Substitutions in an antibody Fv against an Ssb-like OB fold protein

The target is a single-stranded DNA binding protein with an Ssb-like OB fold domain.

Target sequence: MTIEDAKNQRSDITLQGTIEEKGEPRTVNTKYGETQVCDSYLKDETGRIKLTLWGEDIEKVKNGDTVSIQGAYTTTFRNEVQLNVPKKNGKLEVISN

The starting design is an antibody Fv: VH: QVQLQHSGGGLEQPGGSLRISCAASGFTSSSYDDSWVRQAPGKGLQWVSTIDGSGGKTHYADSVRGRFTVSRDTSKNMVYLQMNSLRVEDTALYYCVKGDPFSEFWGQGTLVTVSS VL: DIQMTQSPATLSVSPGETVTLSCRASQSVINGVAWYRHKAGQAPMILVSGAYPELSGAPARFSGSGYGTEFTLTITSLQSEDFAVYYCLQSYGNTSTFGQGTKVEVK

Predicted starting complex, target first:
Amino acid sequence: MTIEDAKNQRSDITLQGTIEEKGEPRTVNTKYGETQVCDSYLKDETGRIKLTLWGEDIEKVKNGDTVSIQGAYTTTFRNEVQLNVPKKNGKLEVISN
Amino acid sequence: QVQLQHSGGGLEQPGGSLRISCAASGFTSSSYDDSWVRQAPGKGLQWVSTIDGSGGKTHYADSVRGRFTVSRDTSKNMVYLQMNSLRVEDTALYYCVKGDPFSEFWGQGTLVTVSS
Amino acid sequence: DIQMTQSPATLSVSPGETVTLSCRASQSVINGVAWYRHKAGQAPMILVSGAYPELSGAPARFSGSGYGTEFTLTITSLQSEDFAVYYCLQSYGNTSTFGQGTKVEVK
Repeated sequence: MTIEDAKNQRSDITLQGTIEEKGEPRTVNTKYGETQVCDSYLKDETGRIKLTLWGEDIEKVKNGDTVSIQGAYTTTFRNEVQLNVPKKNGKLEVISN
Repeated sequence: QVQLQHSGGGLEQPGGSLRISCAASGFTSSSYDDSWVRQAPGKGLQWVSTIDGSGGKTHYADSVRGRFTVSRDTSKNMVYLQMNSLRVEDTALYYCVKGDPFSEFWGQGTLVTVSS
Repeated sequence: DIQMTQSPATLSVSPGETVTLSCRASQSVINGVAWYRHKAGQAPMILVSGAYPELSGAPARFSGSGYGTEFTLTITSLQSEDFAVYYCLQSYGNTSTFGQGTKVEVK
């Protein structure tokens, strides 16, 4: 599916796109313990969506990489739809760079 | 360690102006949103304003829009709320709140009293 | 403006009980509701966030659910520090709105 399609879907999101605007990692405290997070954007021909990178996924990807995402869900904060890849049952893989 | 230190509260008359501020220390990221939340005596929490971490876009509750201005000085790690045209209903304990999408830190608040 | 209505206004319960607090939005906020605990003499503490459900740092006994207009906070095995006032907050659009609060007190 496209990023524009994904913005209208709650969960079970599978898509591909290019990483851009990867930010600086920071440490956060979750109900699962401390981990690192990093903001980024995922882009395709229909648009872009905010993508949160977690833990080991942060070091896997760089700006310009194409990734495949499975099992993602969306949330909305202050008019911005965000894509999240859950630790359980979600997957992010680099497929070209 | 993360700390948020308030200053600038006090007593003012209706129609007056006051600036309150919040000093941040111990933070490792500059991408935090900064918000003001208040609680009037005997009342619940009320969100007042936010300045976004990226780009510095500002947002205001309807009750304060046009009277209050939120701003940030990143070189001093300071957040400000300029309160103009004060009203008695602005009397409250004002909290600064610094957060990113994943965690929030609250100051202990500063009291602003608006009365004749 | 989006209004947030909490129920009940007051809940009297014993330590160790499981409780559920409710919050209703006047229009859909999708999943943009966070929950706070406010103990007297302390700053409010965020417990769960619907916008960032993976990353809440609160104890595991707190869980939030809901989508659209209806939201709940569930507290399992109430502890002494959980007797406090609880607020829901929507941050879906350009403004945020707290509910009026639910007081949880000792029976």

All structures and binding effects described here are model predictions, not laboratory measurements. Heavy and light chain residues carry the prefixes H: and L:, and target residues have none. Numbering runs sequentially along each chain rather than following an antibody scheme.

In the starting design, CDR-H3 meets a target strand, where H:D100 forms a salt bridge with R26 and H:F102 rests against R26, V28 and nearby V37 and T52. CDR-L2 spreads across the aromatic residues W54, Y73 and F77. CDR-L3 pairs its backbone with the loop bearing R78 and N79, and R78 also hydrogen bonds to H:T50 and L:S96.

1. With H:F102N/L:Y52L/L:S96T, the Fv is predicted to bind more weakly. The model cannot place it reliably, so its new contacts are unknown. The substitutions remove the phenyl ring lying on V28 and V37, replace the tyrosine touching F77 and Q82, and add a methyl to the serine that bonds to R78. Losing aromatic surface is a plausible cause, though the effects cannot be separated.

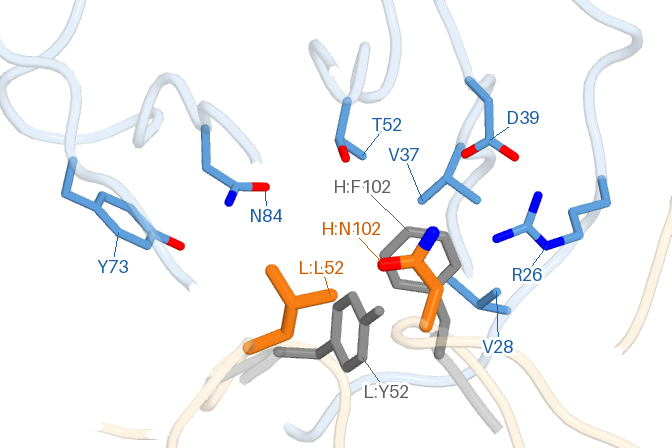
H:F102N and L:Y52L near R26, V28, V37 and Y73, with old side chains gray, new ones orange and target residues blue. In every panel, a dashed line is a polar contact in that particular model; some don't hold up in repeat predictions, and the text doesn't count them.

2. Predicted affinity decreases with L:L55N, in CDR-L2. Asparagine still reaches W54, but the Fv repositions, losing the contacts of L:P53 with Y73 and L:S91 with F77 while H:P101 gains F77 and Q82. In this arrangement, a polar amide is probably a poorer partner than leucine for the tryptophan ring.

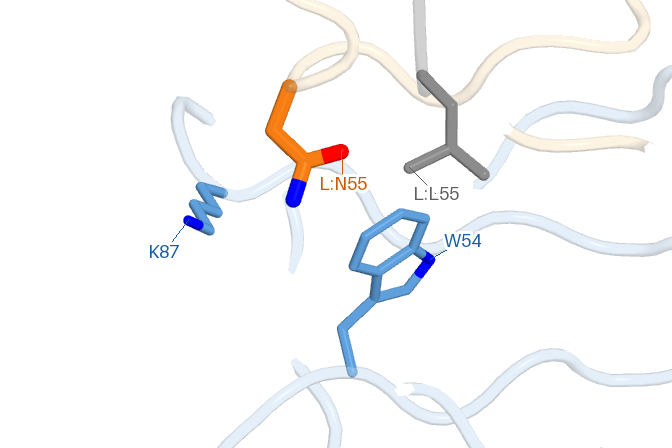
L:L55N near W54 and K87, with the old binder laid onto the new pose.

3. L:L55F/L:S96Y is predicted to bind worse. Phenylalanine keeps the W54 contact, while tyrosine leans against R78 in place of serine's hydrogen bond. R78 also trades its bond to H:T50 for a salt bridge with H:D52. The larger rings may fit poorly, but neither can be blamed individually.

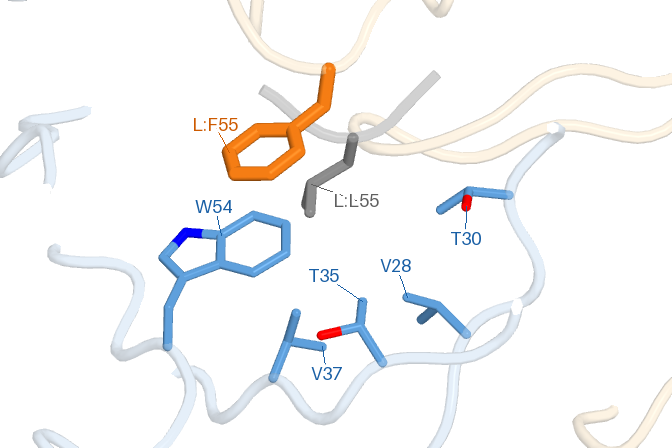
L:L55F beside W54, V28, T30 and V37.

4. The substitutions H:D100W/L:Y92E make the Fv far less likely to bind, by the model, and no dependable pose emerges. Tryptophan cannot form the salt bridge that H:D100 makes with R26, and glutamate replaces the ring lying against T76. Either loss could matter.

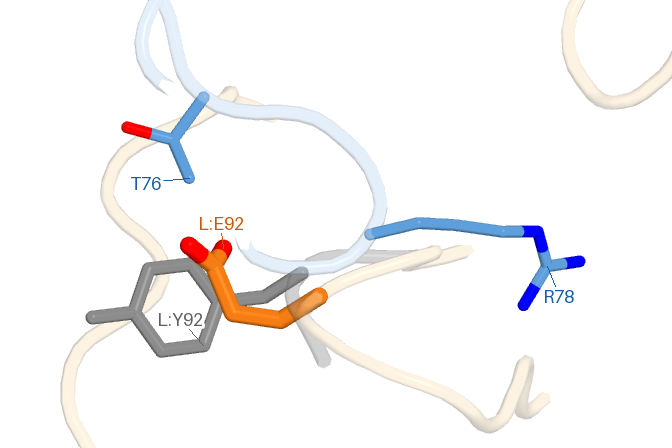
L:Y92E near T76 and R78, with the variant laid onto the earlier design's pose.

5. For L:Y52F/L:Y92R/L:S96L, predicted affinity decreases, and the placement is again uncertain. Phenylalanine and leucine lack the hydroxyls that could bond to Q82 and R78, and arginine puts a positive charge near R78. A less welcoming environment for that target arginine is one possible explanation. The starting design remains the current lead.

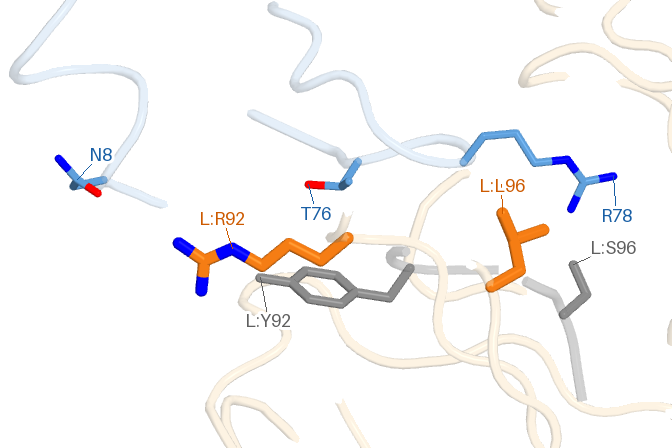
L:Y92R and L:S96L near N8, T76 and R78.

6. L:A51P/L:P53H/L:N94D leaves predicted binding about the same. Proline retains the F77 contact but loses the backbone hydrogen bond to T75, histidine gives up Y73, and aspartate bonds to N79 as asparagine did. New contacts from H:P101 to F77 and from L:Y52 to W54 and N84 may offset the losses. These substitutions are not kept.

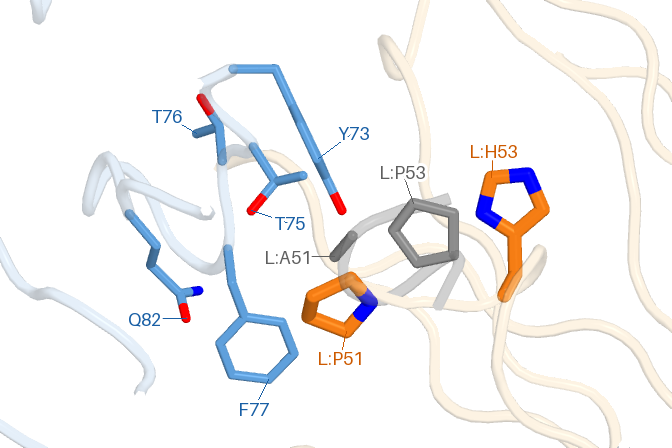
L:A51P and L:P53H near Y73, T75, F77 and Q82.

7. The Fv carrying L:G93T/L:S96D, both in CDR-L3, is predicted to bind more tightly. Aspartate turns the hydrogen bond to R78 into a salt bridge, while threonine, like the glycine before it, only grazes R78 and N79. The bonds from H:T50 to R78 and L:N94 to N79 disappear. Charge pairing is the likelier source of the gain, although it is not tested alone. This variant becomes the current lead.

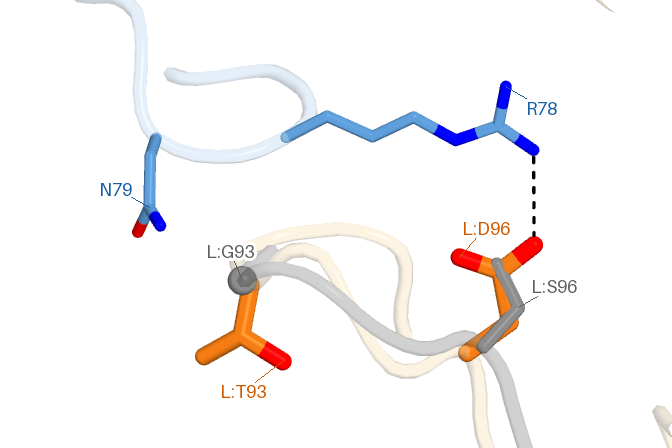
L:G93T and L:S96D beside R78 and N79.

8. Predicted affinity increases with L:A51L. Alanine touches F77 and bonds to T75 through its backbone, whereas leucine drops that bond and lies against both residues. Its larger nonpolar side chain probably covers this strand better, even though neighbouring L:Y52 loses F77 and Q82. In CDR-H1, H:S29 and H:Y32 gain hydrogen bonds to the backbone of P25 and T27. The substitution joins the current lead.

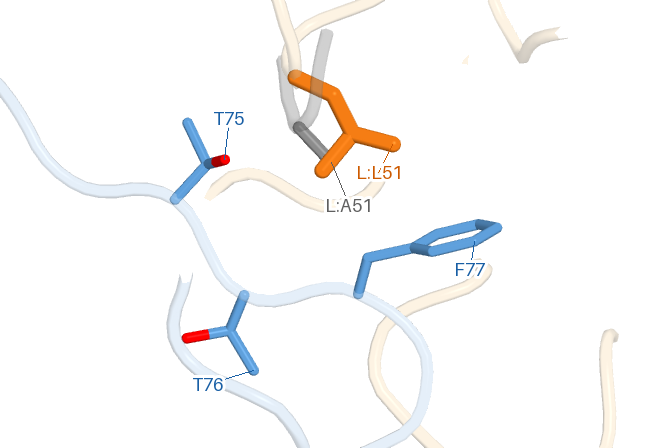
L:A51L beside T75, T76 and F77.

9. H:S103E/L:E54D is predicted to bind far worse. H:S103 sits against V28 and N29 and bonds to the N29 backbone, but glutamate there hardly engages the strand. The shorter acid at L:54 keeps Y73 and loses P86. The CDR-H1 bonds to P25 and T27 also vanish, suggesting that the heavy chain no longer seats well along this stretch.

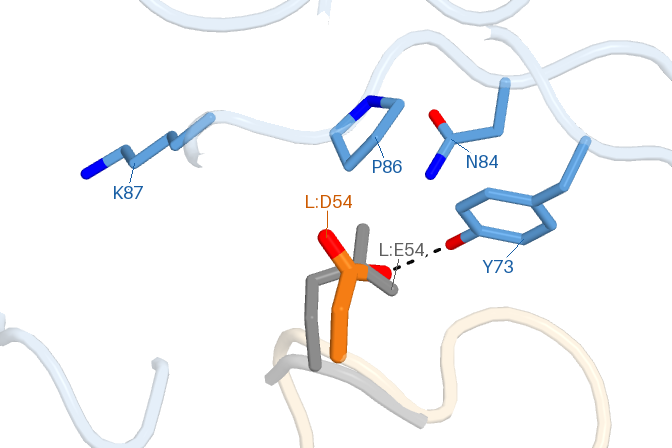
L:E54D near Y73, N84, P86 and K87.

10. Predicted affinity falls sharply with L:L55A/L:S91I. In the current lead, L:L55 nestles among T30, Y32 and W54 and forms a backbone hydrogen bond with K31, while alanine only brushes this region. Isoleucine preserves the contacts of L:S91 with F77 and the R78 backbone. The CDR-H1 backbone bonds are lost again. Removing leucine from a site it fills in this pose is a reasonable explanation, but isoleucine's bulk may contribute.

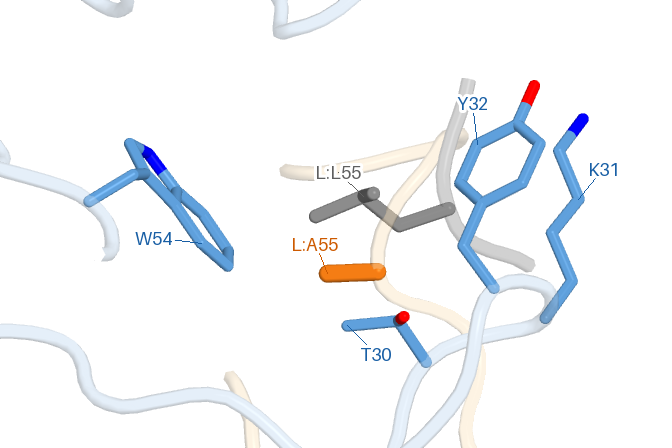
L:L55A near T30, K31, Y32 and W54.

11. H:G99D, in CDR-H3, produces no clear change in predicted affinity. Glycine has no lasting contact, whereas aspartate forms a salt bridge with R78, and H:D33 forms one too as the Fv moves. The CDR-H1 bonds to P25 and T27 are lost, which may cancel the benefit. The current lead is unchanged.

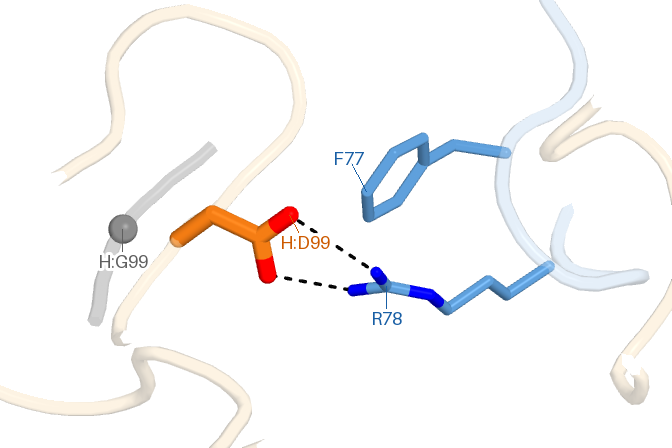
H:G99D near F77 and R78, with the old binder laid onto the new pose.

12. H:G99D/L:G32S/L:E54D is predicted to bind better. H:D99 and H:D33 again pair with R78, at the same cost to CDR-H1. In CDR-L1, serine bonds to the backbone of T76, which glycine scarcely reached. With the Fv repositioned, L:D54 leaves the Y73 and P86 site to lie against K31 and Y32, forming a salt bridge and a backbone hydrogen bond with K31. Since H:G99D alone is neutral, the gain appears to need one or both light chain substitutions. L:E54D makes different contacts in round 9, so its value probably depends on the pose. All three enter the current lead.

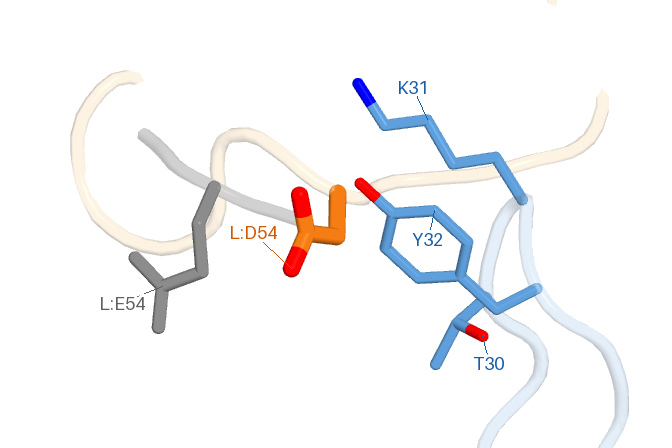
L:E54D near T30, K31 and Y32, with the old binder laid onto the new pose.

13. By the model, H:S103E/L:L55A is less likely to bind. Neither original residue holds a persistent target contact in the current lead. Glutamate gains a salt bridge with R26 and touches V28, while alanine skims K31. H:S29 loses R26, and L:Y67 replaces L:I30 against R10. These exchanges do not clearly explain the decline.

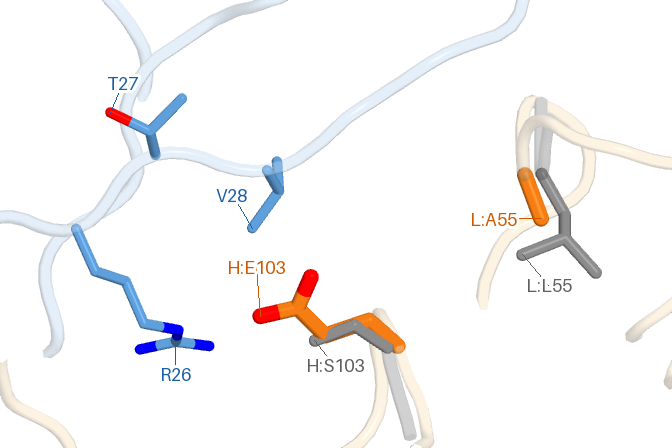
H:S103E and L:L55A, drawn with R26, T27 and V28.

14. With H:S103E alone, predicted binding is essentially unchanged, and the substitution is not kept. The salt bridge with R26 forms again, but H:S29 loses R26 and CDR-L2 loses contacts with N29 and T30 while gaining T75. Because H:D100 already pairs with R26, another acid may add little.

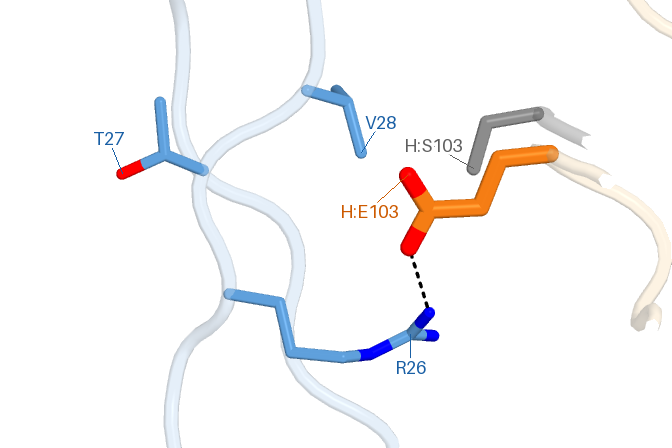
H:S103E beside R26, T27 and V28.

15. L:L55A alone also leaves predicted affinity about level and is not adopted. Leucine has no stable contact in this pose, unlike in round 10, and alanine merely brushes N29, so there is probably little to lose. The two substitutions of round 13 are thus tolerated separately but unfavorable together.

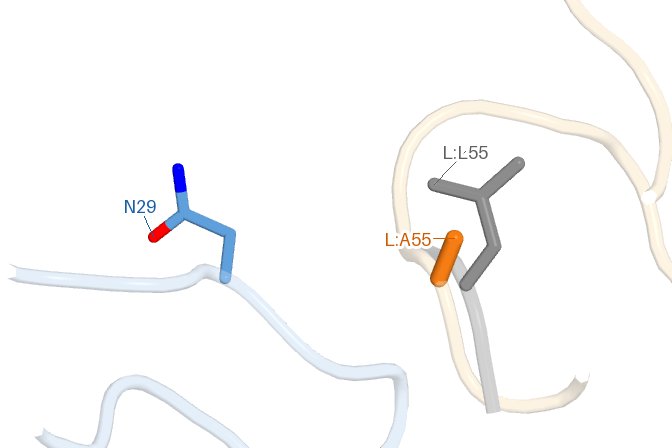
L:L55A near N29.

The best design overall is the lead from round 12, carrying H:G99D and L:G32S/L:A51L/L:E54D/L:G93T/L:S96D. It is predicted to bind far more tightly than the starting design, and its interface is modelled with confidence.

Its sequence is: VH: QVQLQHSGGGLEQPGGSLRISCAASGFTSSSYDDSWVRQAPGKGLQWVSTIDGSGGKTHYADSVRGRFTVSRDTSKNMVYLQMNSLRVEDTALYYCVKDDPFSEFWGQGTLVTVSS VL: DIQMTQSPATLSVSPGETVTLSCRASQSVINSVAWYRHKAGQAPMILVSGLYPDLSGAPARFSGSGYGTEFTLTITSLQSEDFAVYYCLQSYTNTDTFGQGTKVEVK

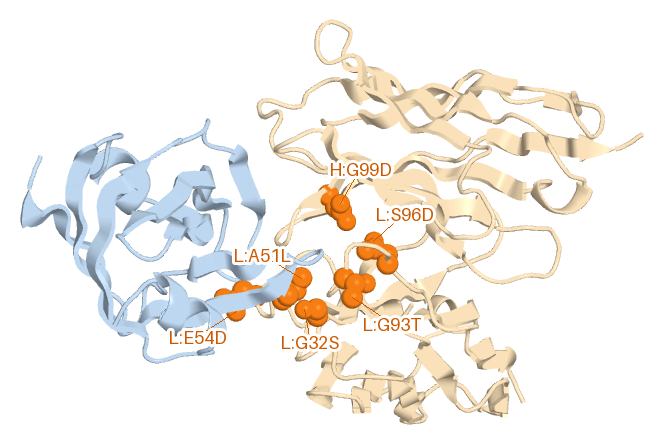
The whole final complex, with the target pale blue, the binder pale orange and side chains that differ from the start as orange spheres.

Against this target, the predictions favor acidic side chains facing its basic residues. L:D96, H:D99 and H:D33 surround R78, H:D100 pairs with R26, and L:D54 pairs with K31. Between these sites, they favor nonpolar cover: leucine at L:51 over T75 and F77, proline at H:101 against F77, and aromatic rings at H:102 and L:52 against W54. A small hydroxyl at L:32 reaches the T76 backbone, while L:S91 and L:Y92 hold the backbone of R78 and N79.

The predictions discourage combinations that remove H:D100, H:F102 or L:Y92, or that put a large uncharged residue at L:96, though none of these changes is tested alone. They also disfavor replacing L:L55 while it rests on W54. An added salt bridge need not raise predicted affinity, as H:G99D and H:S103E show on their own, so each substitution is best judged in the current pose and alongside whatever contacts it displaces.